Substitutions in a nanobody designed against a PepSY domain-containing protein

The starting design is a 113-residue nanobody (VHH), modelled across the N-terminal segment, a helix and a strand of its target, a PepSY domain-containing protein from Rhodobacterales.

Target sequence: MTDQNPPDDPAPLVTRDESGFTVDATLIAQGLDLPLHAIARAMSTGAITTRHERGEGEDEGRFRLNFLYRGRTFRLTVDGEGRIISQARFGAAPE

Starting nanobody sequence: DVQLQASGGGSVQAGGSLRLSCVASQNVLFIPRLGWYRQVPGSQRERVALIYLLRIYYAGSVEGRFTISRDNAKNSIYLQMNNLKPEDSAVYYCRAWLNENYWGQGTQVTVSS

Folding the sequences together gives this model.
């Protein structure tokens, strides 16, 4: 690899535009414990599914972005700009 | 926001070893970029070791002598420094990048010839 090392100040891993949130594939791969090269195919074939949840009341302005793969769940909680508030990983029996 | 607390610095003779520790306020498994940097007065901080997602990178000057690791149960990252040289003397900082950069306070490493 020409750079051997990643840059010190890389782009944000979650961004938002008018159509929704975009999550970096490397973060999804780490969250689901999958190889990065498998993510694009898994997303396109539906092996990874996604769910948005909008927060209400005390959770106003927060969003849960869930990525599901074969009983594993990776959940990101973000604010309206995509800043990561929390992350969670659930095993083979997600709730 | 990530809070980091580094420790483990000290004085050793050349050839010696030290282990630096850095405790994070969040589970380090979910922090995509965790690293150790060092700085001598008058110079820029330089990256010594980095965990980037599941990959590990070292500066050439420390490869084979230093080992970065993490312990998810203790929310910690470590830098094991073996075969220390006087040019390794510096203030060492841990770094996490999630939404933005977070730095620990420095811990001084001094290696005598």

Numbering runs sequentially along each chain and follows no antibody scheme. The binder's CDR1 sets Phe30 against target Phe74 and strand residues Gln87 to Arg89, while Leu53 of CDR2 meets the helix. CDR3 lies along target Arg83 and Ile84. Residues from all three loops and the framework meet the target's N-terminal stretch, from Asn5 to Leu13.

All structures are computed, and each statement about binding is a prediction drawn from a modelled interface, not a measurement. Each trial makes substitutions in the binder and is compared with the reference, the best design up to that point.

Trial 1. Phe30Tyr/Asn99Arg scores below the reference in the model. Binder Phe30 lies against target Phe74 and the strand, and Asn99 hydrogen-bonds to the backbone of target Ile84. The variant cannot be placed reliably, so its contacts are unknown. A hydroxyl may fit the first site poorly, or the new arginine may be repelled by target Arg83.

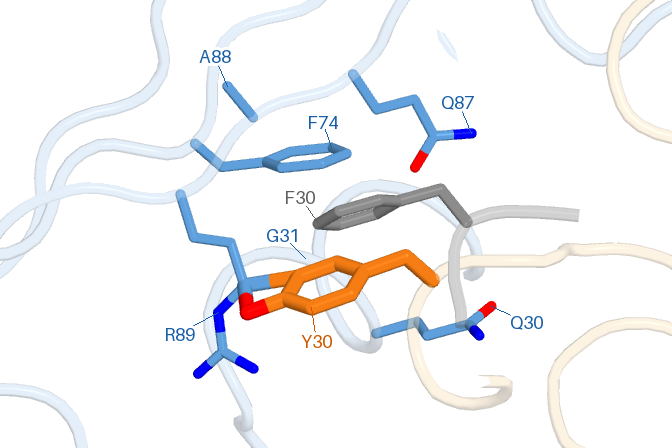
Phe30Tyr near target Phe74 and Gln87 to Arg89, with the old side chain gray, the new one orange and target residues blue. Dashes in these pictures mark polar contacts in a single prediction; only those that persist from model to model count as bonds in the text.

Trial 2. Leu98Gly/Asn99Gln is less likely to bind, by the model. Both original CDR3 residues touch target Ile84, and no dependable pose emerges without them. Glycine removes a hydrophobic side chain, while the longer glutamine may misplace the hydrogen bond.

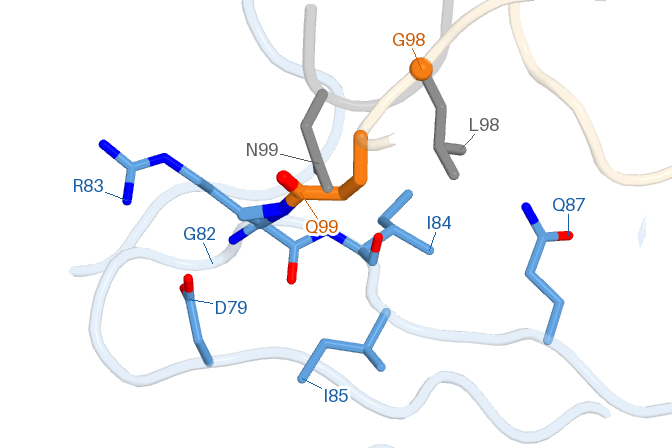
Leu98Gly and Asn99Gln beside target Arg83, Ile84 and Ile85.

Trial 3. With Arg33Tyr/Glu100Arg, the modelled interaction gets weaker. In the reference, binder Arg33 rests on target Pro10 and Glu100 forms a salt bridge with target Arg83. The variant's placement is uncertain, but reversing that charge plausibly turns attraction into repulsion.

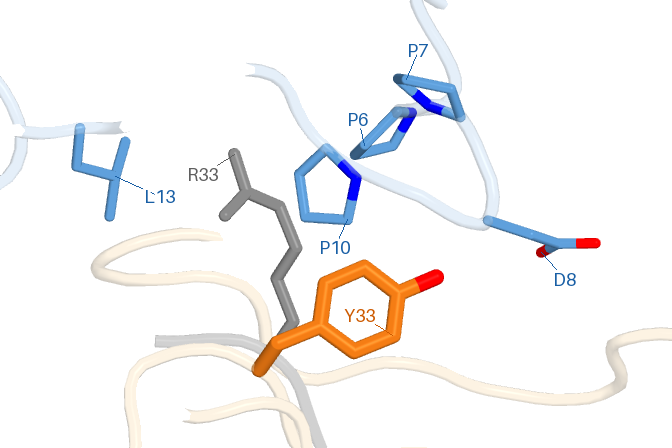
Arg33Tyr near target Asp8, Pro10 and Leu13.

Trial 4. Leu29Ile/Leu98Glu lowers the predicted likelihood of binding. Binder Leu29 in CDR1 touches target Arg89 and bonds through its backbone to target Gln30, while Leu98 covers target Ile84. No pose is well supported, though a carboxylate would be a poor partner for that isoleucine.

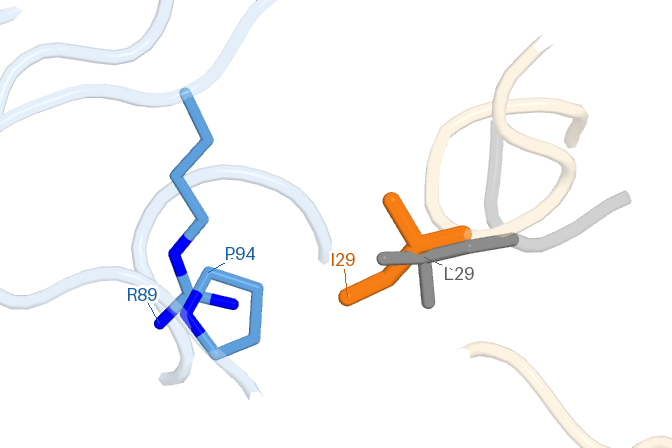
Leu29Ile near target Arg89 and Pro94.

Trial 5. Leu29Ile/Arg33Ser scores level with the reference in the model and is not adopted. Ile29 keeps the backbone bond to target Gln30 but loses Arg89. Ser33 makes no lasting contact, and binder Arg95 loses its salt bridge to target Asp8. These contacts appear dispensable, and the tolerance of Ile29 here points to Leu98Glu as the likelier liability in trial 4.

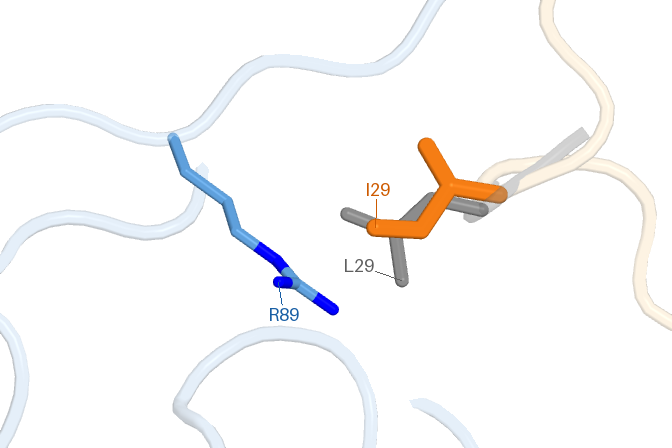
Leu29Ile beside target Arg89.

Trial 6. For Tyr57Ser/Asn99Thr, the model makes binding less likely. Binder Tyr57 in CDR2 lies against target Asn5 and Pro6, a surface that serine is probably too small to cover. Threonine may also miss the bond from Asn99 to target Ile84, but the pose is too uncertain to tell.

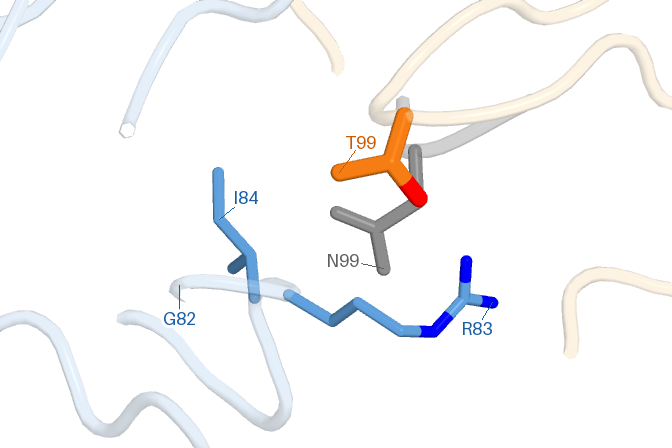
Asn99Thr near target Arg83 and Ile84, with the variant overlaid on the reference pose.

Trial 7. Phe30Gly/Tyr57Arg weakens the modelled interaction. The binder gives up one ring against target Phe74 and the strand, and another against target Asn5 and Pro6. It finds no clear placement, and either loss of flat, nonpolar surface could be responsible.

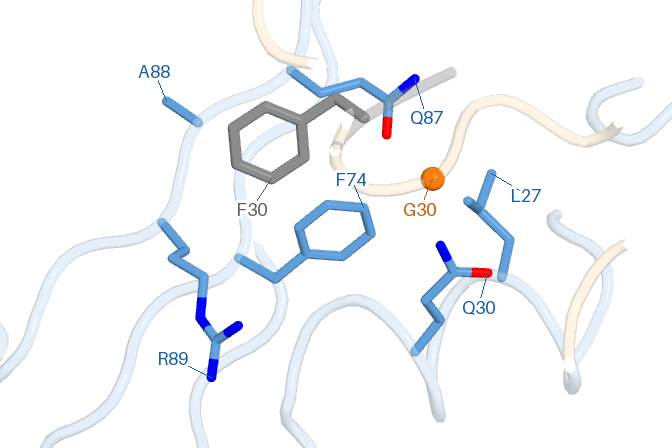
Phe30Gly near target Phe74 and Gln87 to Arg89.

Trial 8. The model scores Phe30Trp/Arg55Leu below the reference. It offers no reliable pose for the variant. Binder Arg55 in CDR2 has no persistent contact to lose, so suspicion falls on tryptophan, which may be too large for the site beside target Phe74.

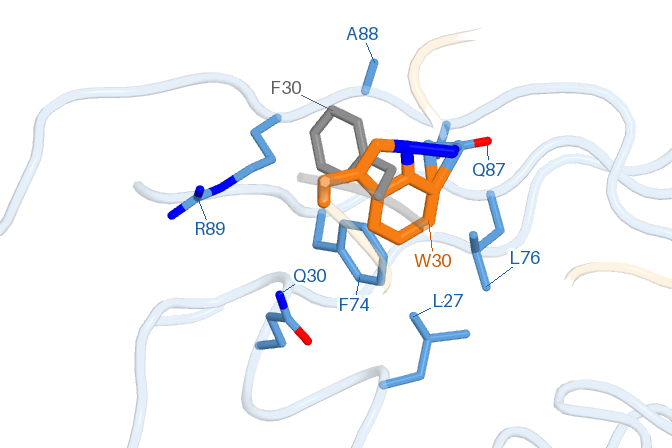
Phe30Trp among target Leu27, Phe74, Leu76 and Gln87 to Arg89.

Trial 9. Arg33Lys/Leu53Phe is less likely to bind, according to the model. Lysine keeps a long, charged chain where Arg33 meets target Pro10, and phenylalanine adds bulk where Leu53 meets target Thr26 and Gln30. The variant's position is unresolved, and the earlier contacts do not explain the decline.

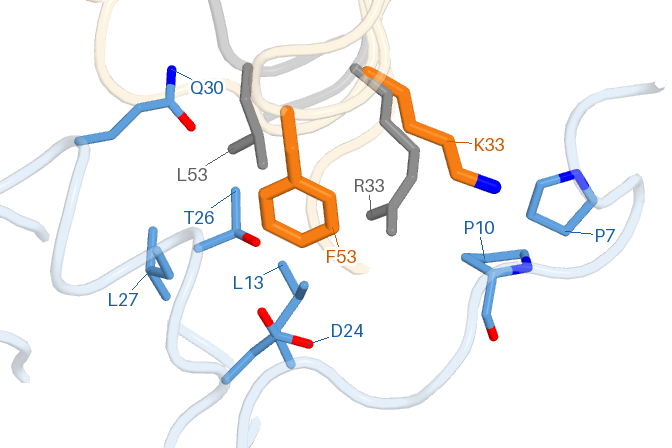
Arg33Lys and Leu53Phe near target Pro10, Leu13, Thr26 and Gln30.

Trial 10. With Arg33Ala/Tyr52Asn/Leu53Phe, the modelled interaction gets much stronger, and this design becomes the reference. Binder Phe53 adds target Leu13 and Leu27 to its contacts with Thr26 and Gln30, and binder Phe30 now reaches target Gln30 and Gly31. Ala33 still touches target Pro10, while Asn52 gives up the tyrosine's contact with Pro6. Binder Tyr57 loses target Asn5, and Arg95 trades its salt bridge with target Asp8 for a packing contact.

Phe53 is also present in trial 9, so it is not sufficient alone. Smaller residues at 33 and 52 may let the binder settle more closely against the helix.

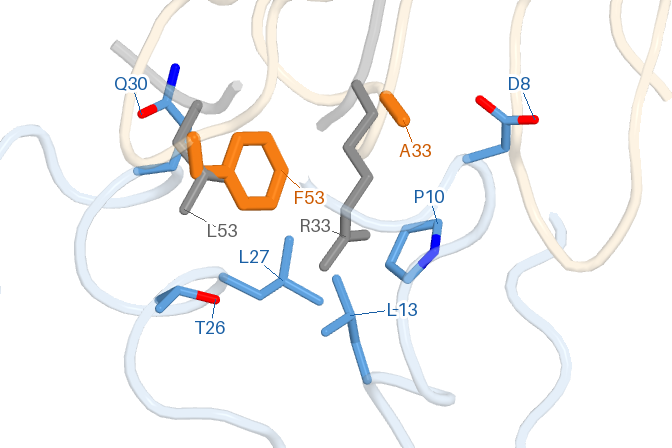
Arg33Ala and Leu53Phe near target Pro10, Leu13, Thr26, Leu27 and Gln30.

Trial 11. Leu29Phe/Phe53Ile scores far below the new reference in the model. No trustworthy pose remains. Branched isoleucine may fail to cover target Leu13 and the helix as Phe53 does, or a ring at binder position 29 may disturb the backbone bond to target Gln30.

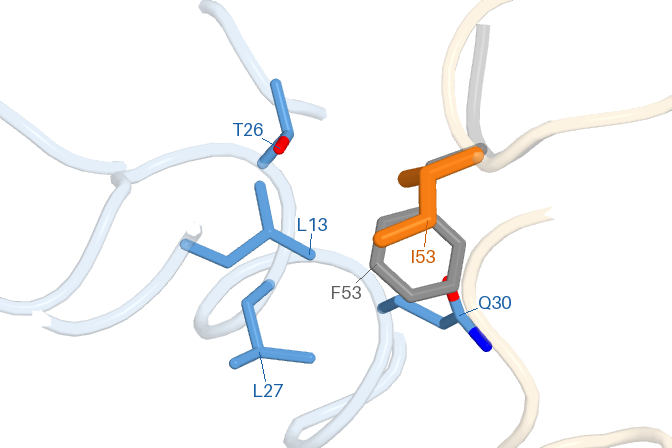
Phe53Ile near target Leu13, Thr26, Leu27 and Gln30.

Trial 12. Leu29Val/Leu98Gly is much less likely to bind, by the model. The variant has no settled placement. Valine could in principle keep the backbone bond to target Gln30, whereas glycine leaves no side chain to cover target Ile84. As in trials 2 and 4, a decline accompanies the loss of binder Leu98.

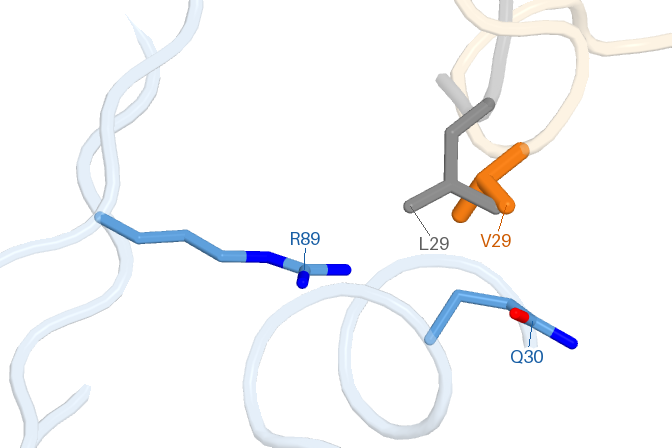
Leu29Val near target Gln30 and Arg89.

Trial 13. Arg95Lys/Asn101Thr strengthens the modelled interaction and is carried forward. Both positions lie in CDR3. Like the arginine in the reference, Lys95 forms a salt bridge with target Asp9 and hydrogen-bonds to the backbone of Asp8, although it packs less against Asp8. Thr101 preserves the asparagine's hydrogen bond to Asp9. Both suit this acidic stretch, but the nearly unchanged contacts do not explain the gain.

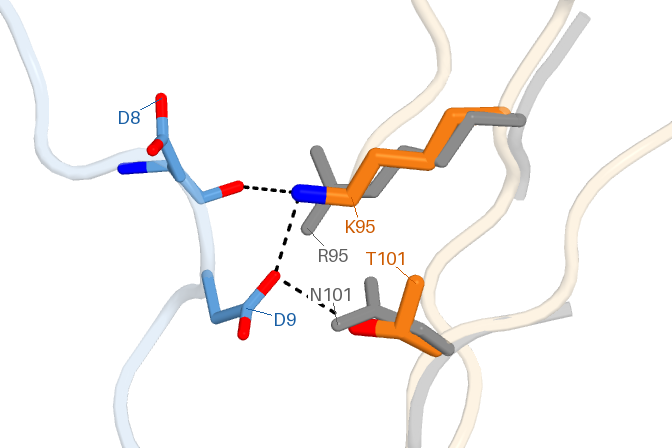
Arg95Lys and Asn101Thr beside target Asp8 and Asp9.

Trial 14. Ala33Val/Tyr57Trp scores above the reference in the model and replaces it. Val33 stays on target Pro10. Where Tyr57 meets target Asn5 and Pro6, Trp57 also covers Pro7 and hydrogen-bonds to the backbone of Gln4. A broad indole with a hydrogen-bond donor plausibly suits this proline-rich segment, although valine may share the credit.

Elsewhere, binder Leu50 reaches target Pro7, and binder Arg55 and Gln26 bond to the backbones of target Asn5 and Ile85, respectively. In the framework, Tyr37 loses target Asp8 and Arg47 loses its hydrogen bond to target Pro6.

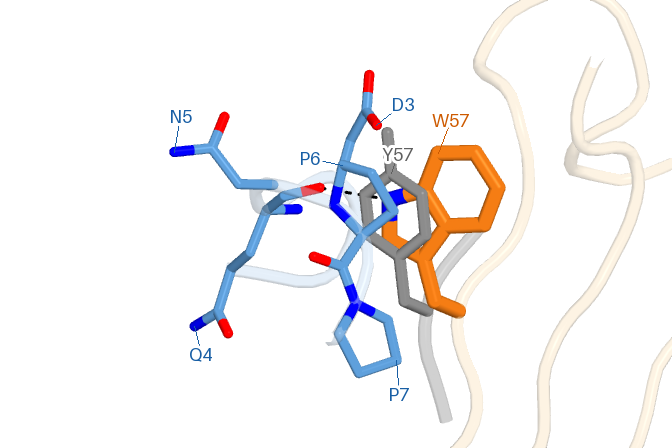
Tyr57Trp alongside target Asp3 to Pro7.

Trial 15. Asn52Tyr/Trp57Tyr makes the modelled interaction much weaker. Tyr52 rests on target Pro7 and Pro10, where asparagine only grazes Pro7, and binder Phe53 and Trp97 pick up target Leu13. However, Tyr57 lacks the tryptophan's contacts with target Gln4 and Asn5. The Arg55 bond to Asn5 also disappears, as do the contacts of binder Leu50 with target Pro7 and binder Phe30 with target Gln30. The added packing apparently cannot offset these losses.

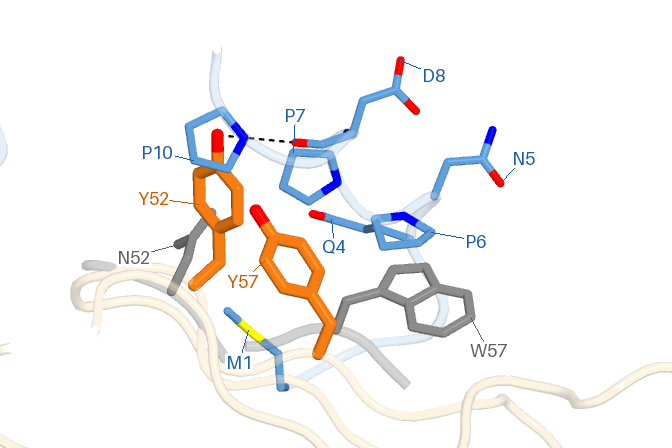
Asn52Tyr and Trp57Tyr near target Gln4 to Asp8 and Pro10.

Trial 16. With Phe30Tyr/Phe53Met, predicted binding falls far below that of the reference. Met53 retains the helix contacts and adds target Leu13, which binder Trp97 also reaches. Tyr30 keeps target Gln87 and Arg89 but loses Gln30, Gly31, Phe74 and Ala88, and binder Gln26 loses its bond to target Ile85. The hydroxyl probably keeps the ring from seating between helix and strand, consistent with trial 1, although methionine may contribute.

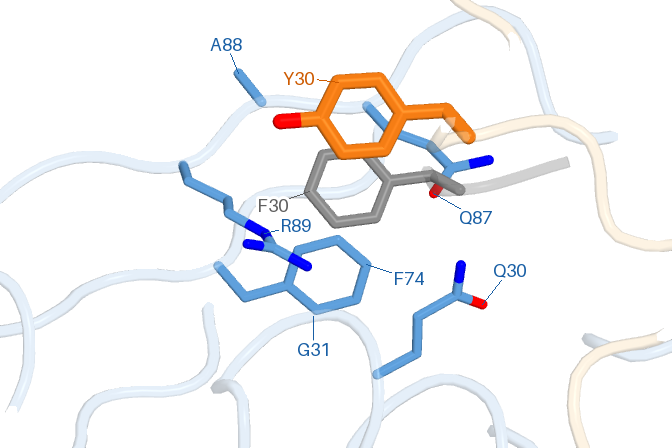
Phe30Tyr near target Gln30, Gly31, Phe74 and Gln87 to Arg89.

Trial 17. By the model, Arg55Glu/Asn99Asp is far less likely to bind. Binder Arg55 now touches target Pro7 and bonds to the backbone of Asn5, while Asn99 bonds to that of target Ile84. The variant cannot be positioned with confidence. Carboxylates cannot normally donate hydrogen bonds, and Glu55 would also face an acidic segment.

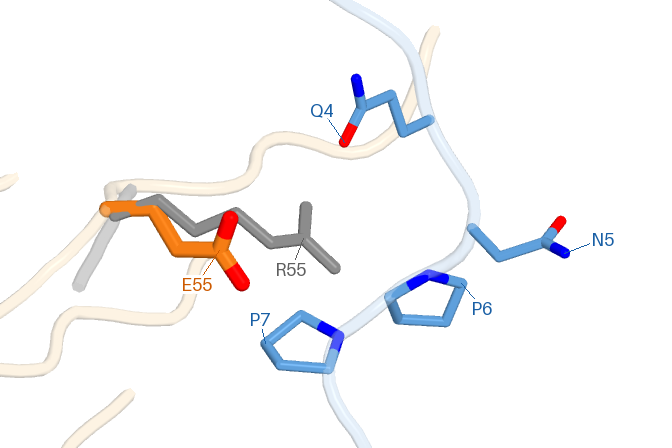
Arg55Glu near target Gln4 to Pro7, with the variant overlaid on the reference pose.

Trial 18. Pro32Trp/Phe53Trp/Asn99Asp sharply weakens the modelled interaction. Binder Pro32 in CDR1 touches target Leu13, and Phe53 lies against the helix. No credible pose is found, perhaps because the tryptophans crowd these sites, though Asn99Asp again offers another explanation.

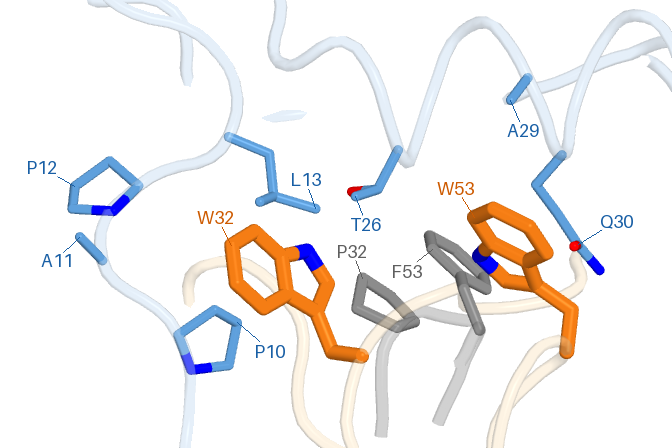
Pro32Trp and Phe53Trp near target Leu13, Thr26 and Gln30, with the variant overlaid on the reference pose.

Trial 19. In the model, Phe30Glu/Asn99Tyr scores far below the reference. Its binding geometry is undetermined. Glutamate would put a charge in the largely nonpolar site by target Phe74, and tyrosine would replace the compact amide at target Ile84 with a bulky ring.

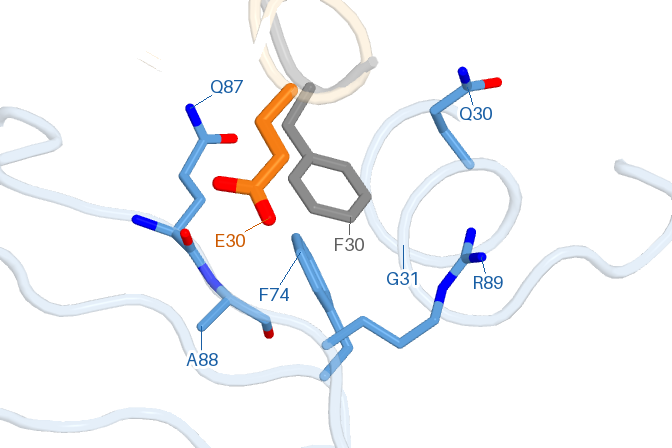
Phe30Glu near target Phe74 and Gln87 to Arg89, with the variant overlaid on the reference pose.

The best design overall is that of trial 14, which carries Arg33Val/Tyr52Asn/Leu53Phe/Tyr57Trp/Arg95Lys/Asn101Thr relative to the start. It is predicted to be far more likely to bind than the starting design, and its interface is modelled with confidence.

Final nanobody sequence: DVQLQASGGGSVQAGGSLRLSCVASQNVLFIPVLGWYRQVPGSQRERVALINFLRIWYAGSVEGRFTISRDNAKNSIYLQMNNLKPEDSAVYYCKAWLNETYWGQGTQVTVSS

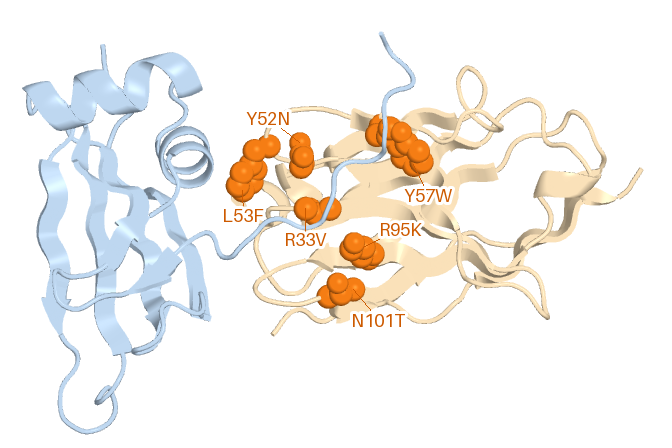
The final complex, with the target pale blue, the binder pale orange and side chains that differ from the start as orange spheres.

Because every trial combines substitutions, the preferences at single positions remain inferences. At the target's helix and strand, the predictions favor phenylalanine at binder position 30, between target Gly31, Phe74 and Gln87 to Arg89. They also favor phenylalanine at 53, against target Thr26, Leu27 and Gln30, when paired with a small nonpolar residue at 33 and asparagine at 52.

Along the target's N-terminal segment, the predictions favor tryptophan at binder position 57 over the prolines, arginine at 55 for the backbone of Asn5, and lysine at 95 with threonine at 101 facing Asp9. At target Arg83 and Ile84, they favor keeping the binder's hydrophobic Leu98, hydrogen-bonding Asn99 and acidic Glu100.

The changes to avoid, by these predictions, are replacing binder Phe30 or Asn99, even with close relatives, placing long or bulky residues at 33, stripping the hydrophobic side chain from 98, and reversing the charge at 55 or 100.